The binder covered a largely helical face of a bacterial protein containing a plasmid replication protein RepL domain. Leucine, methionine and aromatic side chains made much of this surface greasy, with polar groups and loops among them.

The target sequence: MLDKEIFVEVPNEETGEIQQYLLTPAKKRKVYKGDWVMMFQEGLTHVAKLNLKGETLRVYMILLAKLDYENWLRVRQQDIADELNIKKQAVSRAIKELFEHGILVKGPKVGASNTYRLDPSFAFRGRDKNLEQVRKEVKHLKIIK

The starting design, a 75-residue minibinder: SKKELKKEALKIAKKLVKEDGVENDPDLQKFFKDFEKGESFKTFVKKAMKLFDKYEKKGNKKVLTAIVILVQVAQ

This is the structural model for those sequences.
């Protein structure tokens, strides 16, 4: 069982994440299902609390439609602009707003192309077993900016 | 599970449209049915974008949030 992953309950007021890692003396357990559901419930309502602009929300939905496995995004801002019939500058502002709120993080460049990654607390595309690793990888991307 | 997440998202979305007073709009009721049915995600997002345009013009901000919430979990 996950001895080193025993945590006290610590509310996170920014994400609304409340972790419950309870262990009995007989056996230690990680409560993946409860944590996963509670994490997404907080992420689901987070957008409403941010008062994002309508253009930002449209860009966000396009990014969700283009989301690849493990939440990778390889998109050109001009392609999003063309699809929404808006200026690239508006897409750039929308993406900056998503960065500022931690919804989106900048990934490494692949050649001349930028990559992005969506924080899995808002949506996740991938196998359930990989969710925790994707969360850690996104956290690391936020550190290196 | 994903089934549990979709049920919770739908519950939240229905509350939001009720708070905006439009829970009986046939377009929203169909959108909720499409979400439950689990149609192609790209098709669902296209429908979501059209509905978003409609309710943005009407000023129903809580409906806009509901649409985005369902898109987040529809995949």
């Amino acid at each position: 069982m996950l001895d080193k992953e025993i945590f006290v309950e610590v509310p996170n007021e920014e994400t609304g994440e409340i972790q419950q890692y309870l262990l009995t003396p007989a056996k230690k357990r990680k409560v993946y299902k409860g944590d996963w559901v509670m994490m997404f419930q907080e992420g689901l309502t987070h957008v409403a609390k941010l008062n994002l602009k309508g253009e930002t929300l449209r860009v966000y939905m396009i990014l969700l439609a283009k989301l690849d496995y493990e939440n990778w995004l390889r998109v050109r801002q001009q392609d999003i602009a063309d699809e929404l019939n808006i200026k690239k500058q508006a897409v750039s502002r929308a993406i900056k707003e998503l960065f500022e709120h931690g919804i989106l993080v900048k990934g490494p460049k692949v050649g001349a192309s930028n990559t992005y990654r969506l924080d899995p607390s808002f949506a996740f595309r991938g196998r359930d077993k990989n969710l925790e690793q994707v969360r850690k990888e996104v956290k690391h991307l936020k550190i290196i900016k | 599970s994903k089934k549990e997440l979709k049920k919770e998202a739908l519950k939240i979305a229905k509350k939001l449209v009720k708070e905006d007073g439009v829970e009986n709009d046939p377009d929203l009721q169909k959108f909720f049915k499409d979400f439950e049915k689990g149609e192609s995600f790209k098709t669902f997002v296209k429908k979501a974008m059209k509905l978003f345009d409609k309710y943005e013009k009407k000023g129903n901000k809580k409906v806009l949030t509901a649409i985005v919430i369902l898109v987040q979990v529809a995949q």

All structures and effects on binding described here were computed rather than measured, and the predictions may be mistaken.

At the start, the binder's first helix lay against target F40, Q41 and L44. Its third helix covered the target stretch from G54 to A65 and offered D53 and E56 as salt-bridge partners for target R58. Its fourth helix rested on target L44, A48, L57, Y60, M61 and L64. Each candidate was made from the incumbent, the best design up to that point, and compared with it. Mutations always refer to the binder.

The first candidate, Q72N, was predicted to bind far worse. Binder Q72, on the fourth helix, had packed against target Y60 and formed a hydrogen bond with it. Asparagine keeps the amide but is one carbon shorter, so reach may have mattered. The candidate could not be placed reliably on the target, which left that explanation unconfirmed.

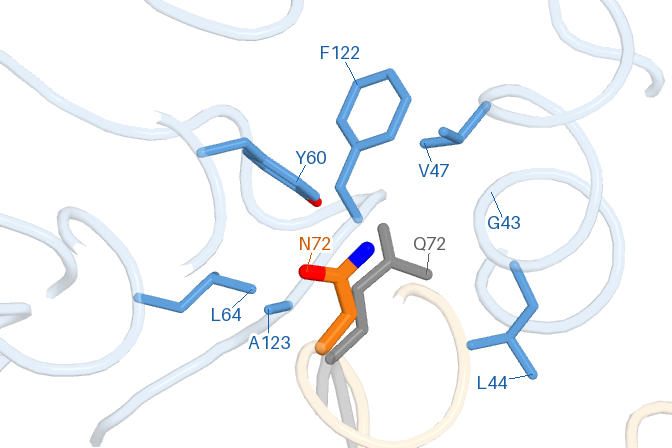
Q72N, laid onto the earlier design's pose, near target L44, Y60 and F122, with the old side chain gray, the new one orange and target residues blue. The close-ups each come from a single predicted structure, whose polar contacts are dashed; some don't hold up in repeat predictions, and the text doesn't count them.

With E4A/E8K/K61N, computed binding went up. On the first helix, E4 had grazed target V37, whereas alanine had no lasting contact, and K8 lay against target Q41 as the glutamate had. Position 61, on the fourth helix, made no stable contact in either form. The contacts did not explain the gain, and no single mutation could be credited. All three were carried forward in the new incumbent.

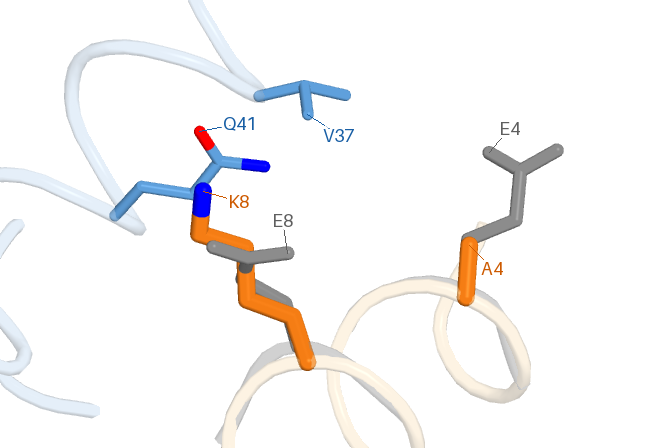
E8K and E4A beside target V37 and Q41.

I69N ranked far worse. The fourth-helix asparagine still met target L44, as the isoleucine had, and binder V73 gained a contact with target F40. An amide pressed against a leucine gives up water without finding a hydrogen-bond partner, a likely cost even though the contact survived.

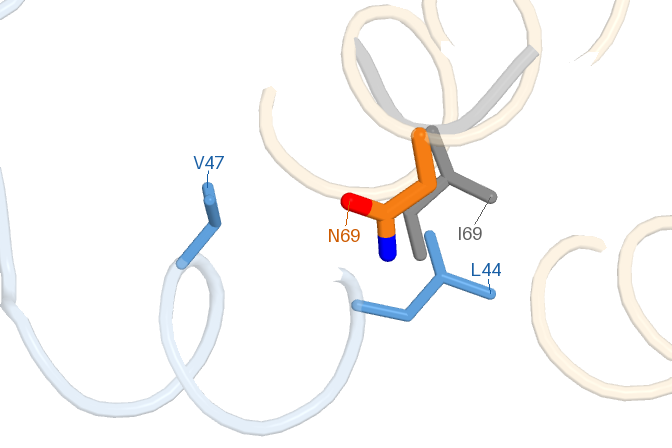
I69N next to target L44 and V47.

The third-helix combination F41L/F52L/E56L was expected to be a much weaker binder. Binder L41 kept the phenylalanine's contact with target A65 but lost target L64. Binder L52 stayed on target L57, R58 and M61 but no longer reached G54. Binder L56 touched target G54 in place of forming the salt bridge to R58, and binder M49 slipped off target I62. Smaller hydrophobic surfaces and the missing charge pair could each have contributed.

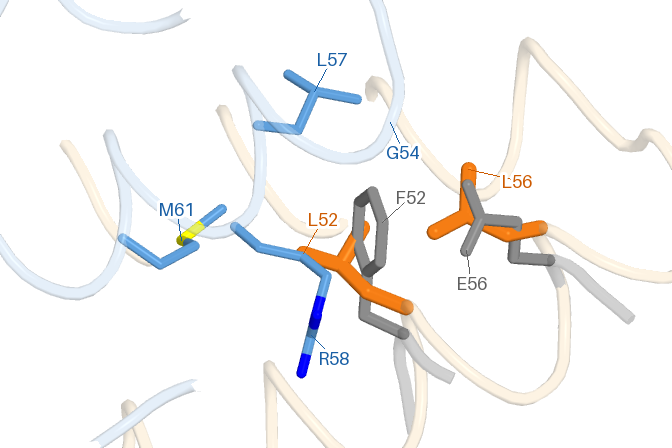
F52L and E56L with target G54, L57, R58 and M61.

Computed binding fell steeply for L5Y/A9W/Q72D. In the incumbent's first helix, L5 had packed on target F40, Q41 and L44, and A9 on L44. Binder Q72 had hydrogen-bonded to target Y60 and the backbone of L44. No trustworthy pose emerged for the candidate. The large rings may have crowded target L44, and aspartate is a short, charged side chain that cannot donate a hydrogen bond, but these effects could not be separated.

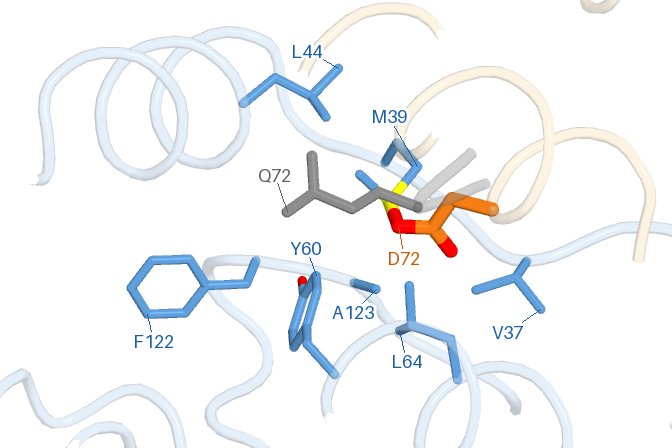
Q72D among target residues including L44, Y60, L64 and F122.

I69V ranked about level with the incumbent, which stayed in place. Valine, one carbon smaller than isoleucine, only brushed target L44. Set beside the asparagine result, this suggested that hydrophobic character mattered more at position 69 than the exact amount of packing.

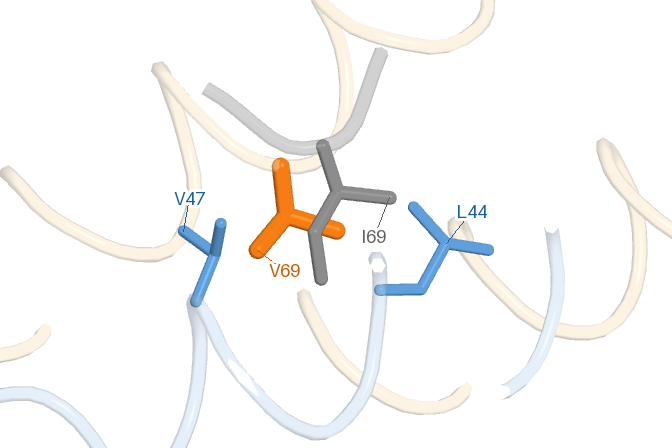
I69V next to target L44 and V47.

The candidate I12H/I69V/V71I was predicted to bind much worse. Binder I12, on the first helix, had lightly touched target L44 and T45, while I69 had rested on L44 and V71 on target M61 and L64. The new contacts were unknown because the placement was uncertain. Since I69V alone had been neutral, suspicion fell on the polar ring at 12, the added bulk at 71, or the combination.

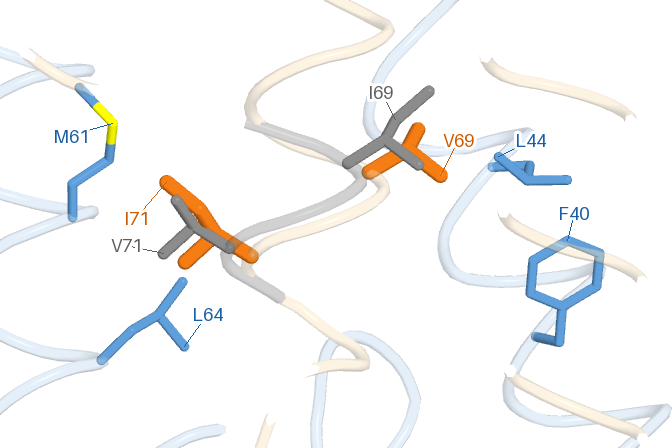
V71I and I69V with target F40, L44, M61 and L64.

Q72F also ranked far below the incumbent, and it yielded no dependable pose. A phenyl ring can pack against a tyrosine, but it could not have replaced the glutamine's hydrogen bonds to target Y60 and the L44 backbone. Its bulk may have been a further burden.

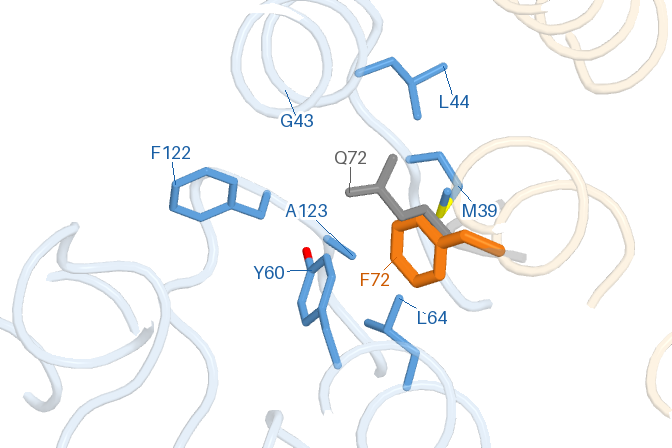
Q72F surrounded by target residues including L44, Y60, L64 and F122.

E56D was expected to be a stronger binder. The shorter acid on the third helix kept the salt bridge to target R58, and contacts shifted elsewhere. Binder N61 gained a hydrogen bond to the backbone of target L52, Q72 gained one to the backbone of target F122, and I69 reached target A48. Meanwhile binder V45, M49 and F52 lost touch with target A65, R58 and G54, respectively. Holding the arginine on a shorter tether may have seated the fourth helix more favorably. This candidate became the incumbent.

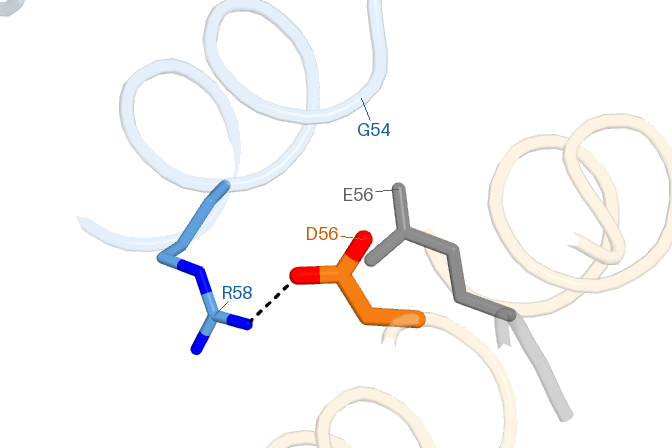
E56D beside target G54 and R58.

A4Q left computed binding essentially unchanged and was not kept. Alanine and glutamine both merely skimmed target V37 and Q41. The longer polar side chain found no new partner, as might be expected at the rim of an interface.

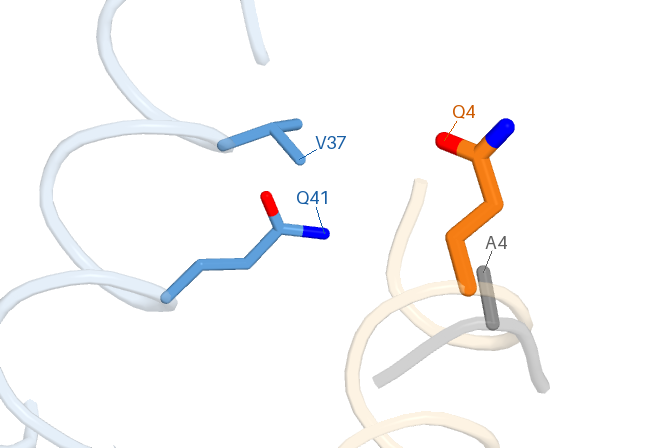
A4Q near target V37 and Q41.

For Q72I, computed binding dropped sharply. The incumbent's glutamine had hydrogen-bonded to target Y60 and to the F122 backbone, and had also packed against F122. Isoleucine branches close to the backbone and has no polar tip, so it probably left those groups unsatisfied, although the modelled complex was too uncertain to show this.

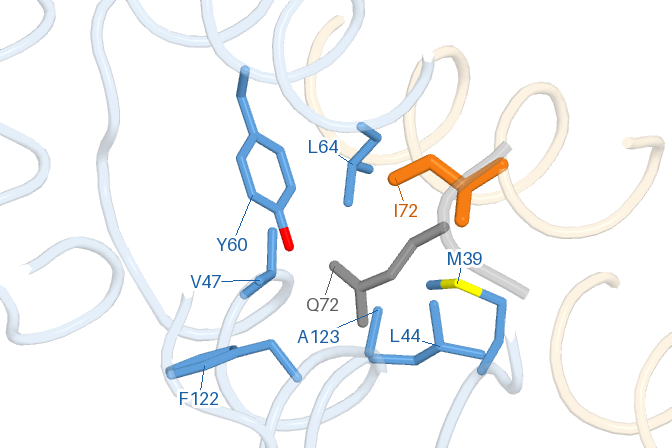
Q72I among target residues including L44, Y60, F122 and A123.

V73A was predicted to bind better. Near the end of the fourth helix, alanine still touched target L44 as valine had, and binder I69 and Q72 now packed against that leucine too. Removing the branch may have let the helix settle closer, and alanine is also the better helix former. The mutation was carried forward into a new incumbent.

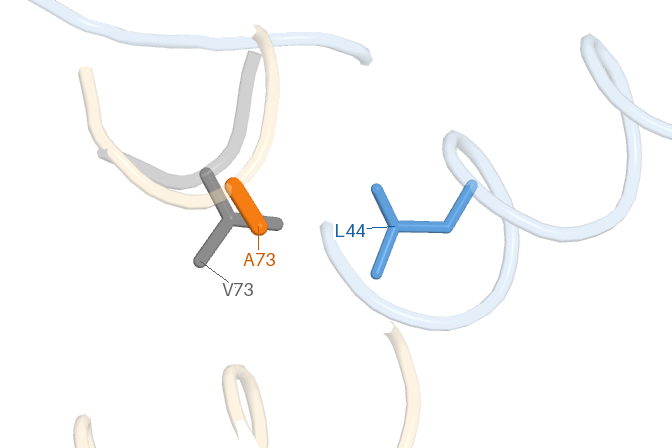
V73A against target L44.

I12Y ranked much worse. Binder I12 had by now been packing on target L44, whereas the tyrosine lay on T45. Binder M49 regained target R58, but I69 lost target V47, and the hydrogen bonds from binder N61 and Q72 to the backbones of target L52 and F122 disappeared. A large ring on the first helix seemed to have disturbed the fit of the fourth.

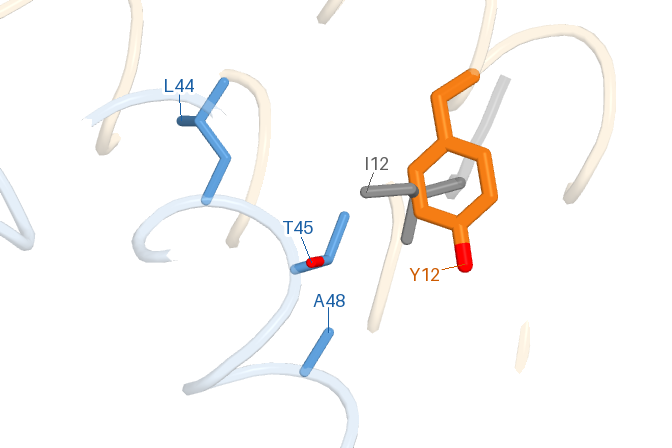
I12Y with target L44, T45 and A48.

With F52Q, the design was expected to be a far weaker binder, and its position on the target was unresolved. Binder F52 had spread over target L57, R58 and M61. A flat ring suits such a patch, including the carbon stem of an arginine, and a flexible polar glutamine was presumably a poor cover for it.

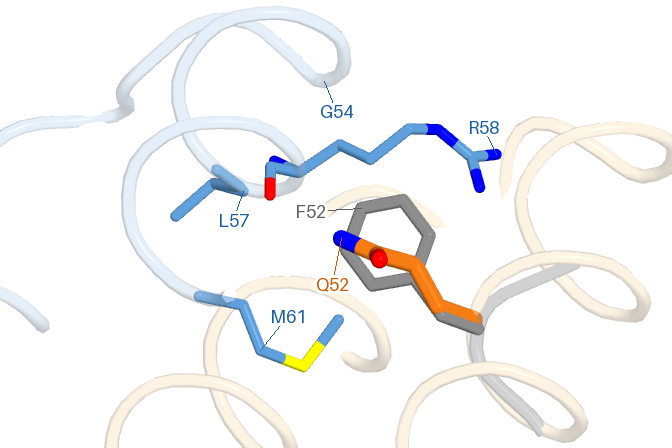
F52Q, laid onto the earlier design's pose, with target G54, L57, R58 and M61.

L64A sent computed binding far down and gave no convincing pose. Binder L64, on the fourth helix, had made only glancing contact with target G54 and L57, too little to explain so large a loss. The leucine may have supported the binder's own fold or sheltered neighboring contacts from water.

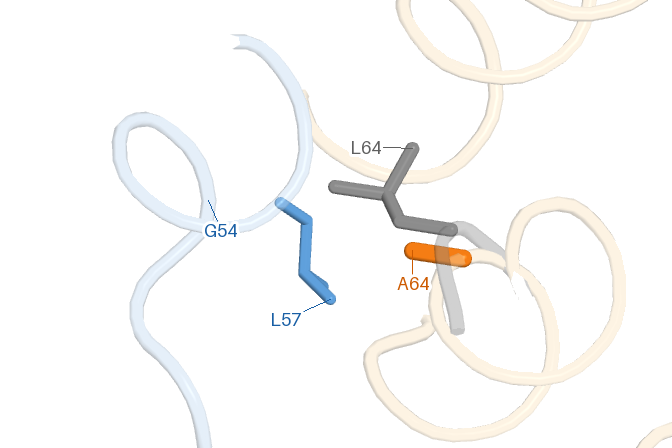
L64A near target G54 and L57.

Q72N, made this time on the current incumbent, was predicted to bind worse, though less drastically than on the starting design. Asparagine preserved the hydrogen bonds to target Y60 and the F122 backbone and still packed on L44 and Y60, but it touched target L64 instead of packing on F122. Binder V71 lost target L64, and binder Q75, in the terminal loop, lost target L67 and A123. The shorter amide could apparently reach its partners here, but at the expense of nearby packing.

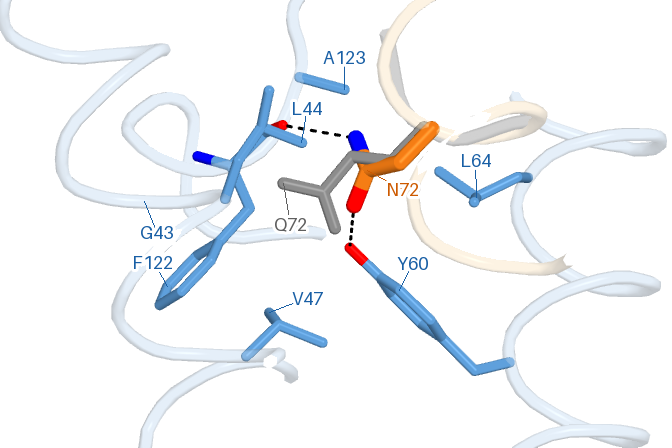
Q72N with target residues including L44, Y60, L64 and F122.

L5V ranked about the same as the incumbent and did not replace it. Leucine had covered target F40, Q41 and L44, while valine sat on V37 and F40. Binder K8 picked up a contact with target L44, which may have compensated for the smaller side chain.

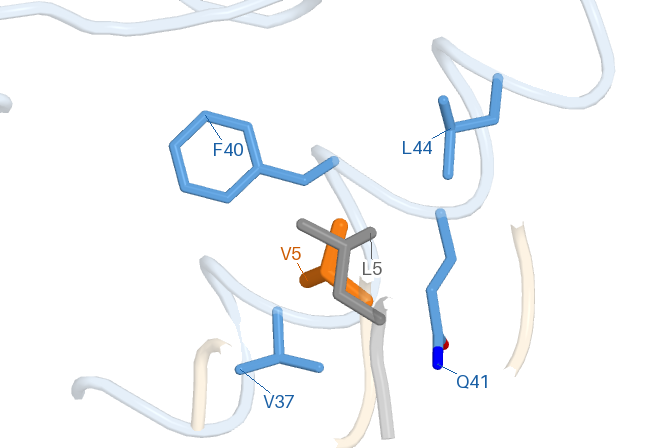
L5V beside target V37, F40, Q41 and L44.

The best design overall carried E4A/E8K/E56D/K61N/V73A. It ranked far better than the starting design, and its interface was predicted with confidence.

Its sequence: SKKALKKKALKIAKKLVKEDGVENDPDLQKFFKDFEKGESFKTFVKKAMKLFDKYDKKGNNKVLTAIVILVQAAQ

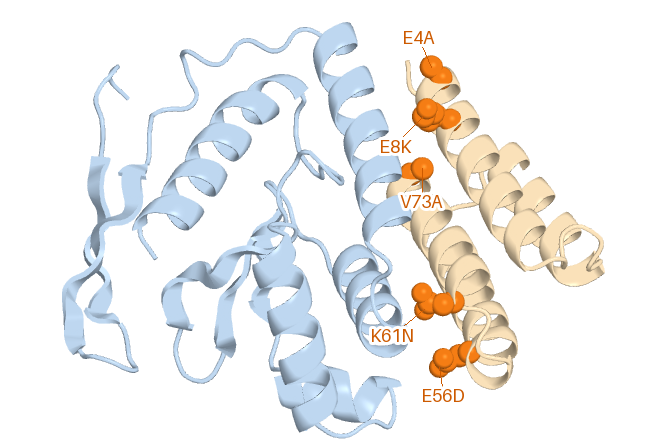
The whole final complex, with the target pale blue, the binder pale orange and the side chains that differ from the start as orange spheres.

Taken together, the predictions favored a close hydrophobic fit with a few precisely placed polar groups. Around target L44, they favored aliphatic binder side chains of modest size: leucine or valine at 5, isoleucine at 12, isoleucine or valine at 69, and alanine at 73. Over the target surface from L57 to A65, the best design used binder F41, V45, M49, F52, V68 and V71. Among these, only F52 was changed on its own, and the ring was strongly preferred to glutamine. Leucine at binder position 64 was likewise favored over alanine despite its slight contact.

Among the polar positions, the predictions favored glutamine at binder 72 over every replacement tried, probably for its combination of reach and hydrogen bonding to target Y60 and nearby backbone. Target R58 was met by acids at binder 53 and 56, with aspartate preferred to glutamate at 56. Binder N61 added a bond to the target L52 backbone, though its contribution was never isolated, and position 4 accepted alanine or glutamine. The changes to avoid, by these predictions, were a bulky ring at binder 12, a polar amide at 52 or 69, a trimmed side chain at 64, and a shorter or nonpolar residue at 72.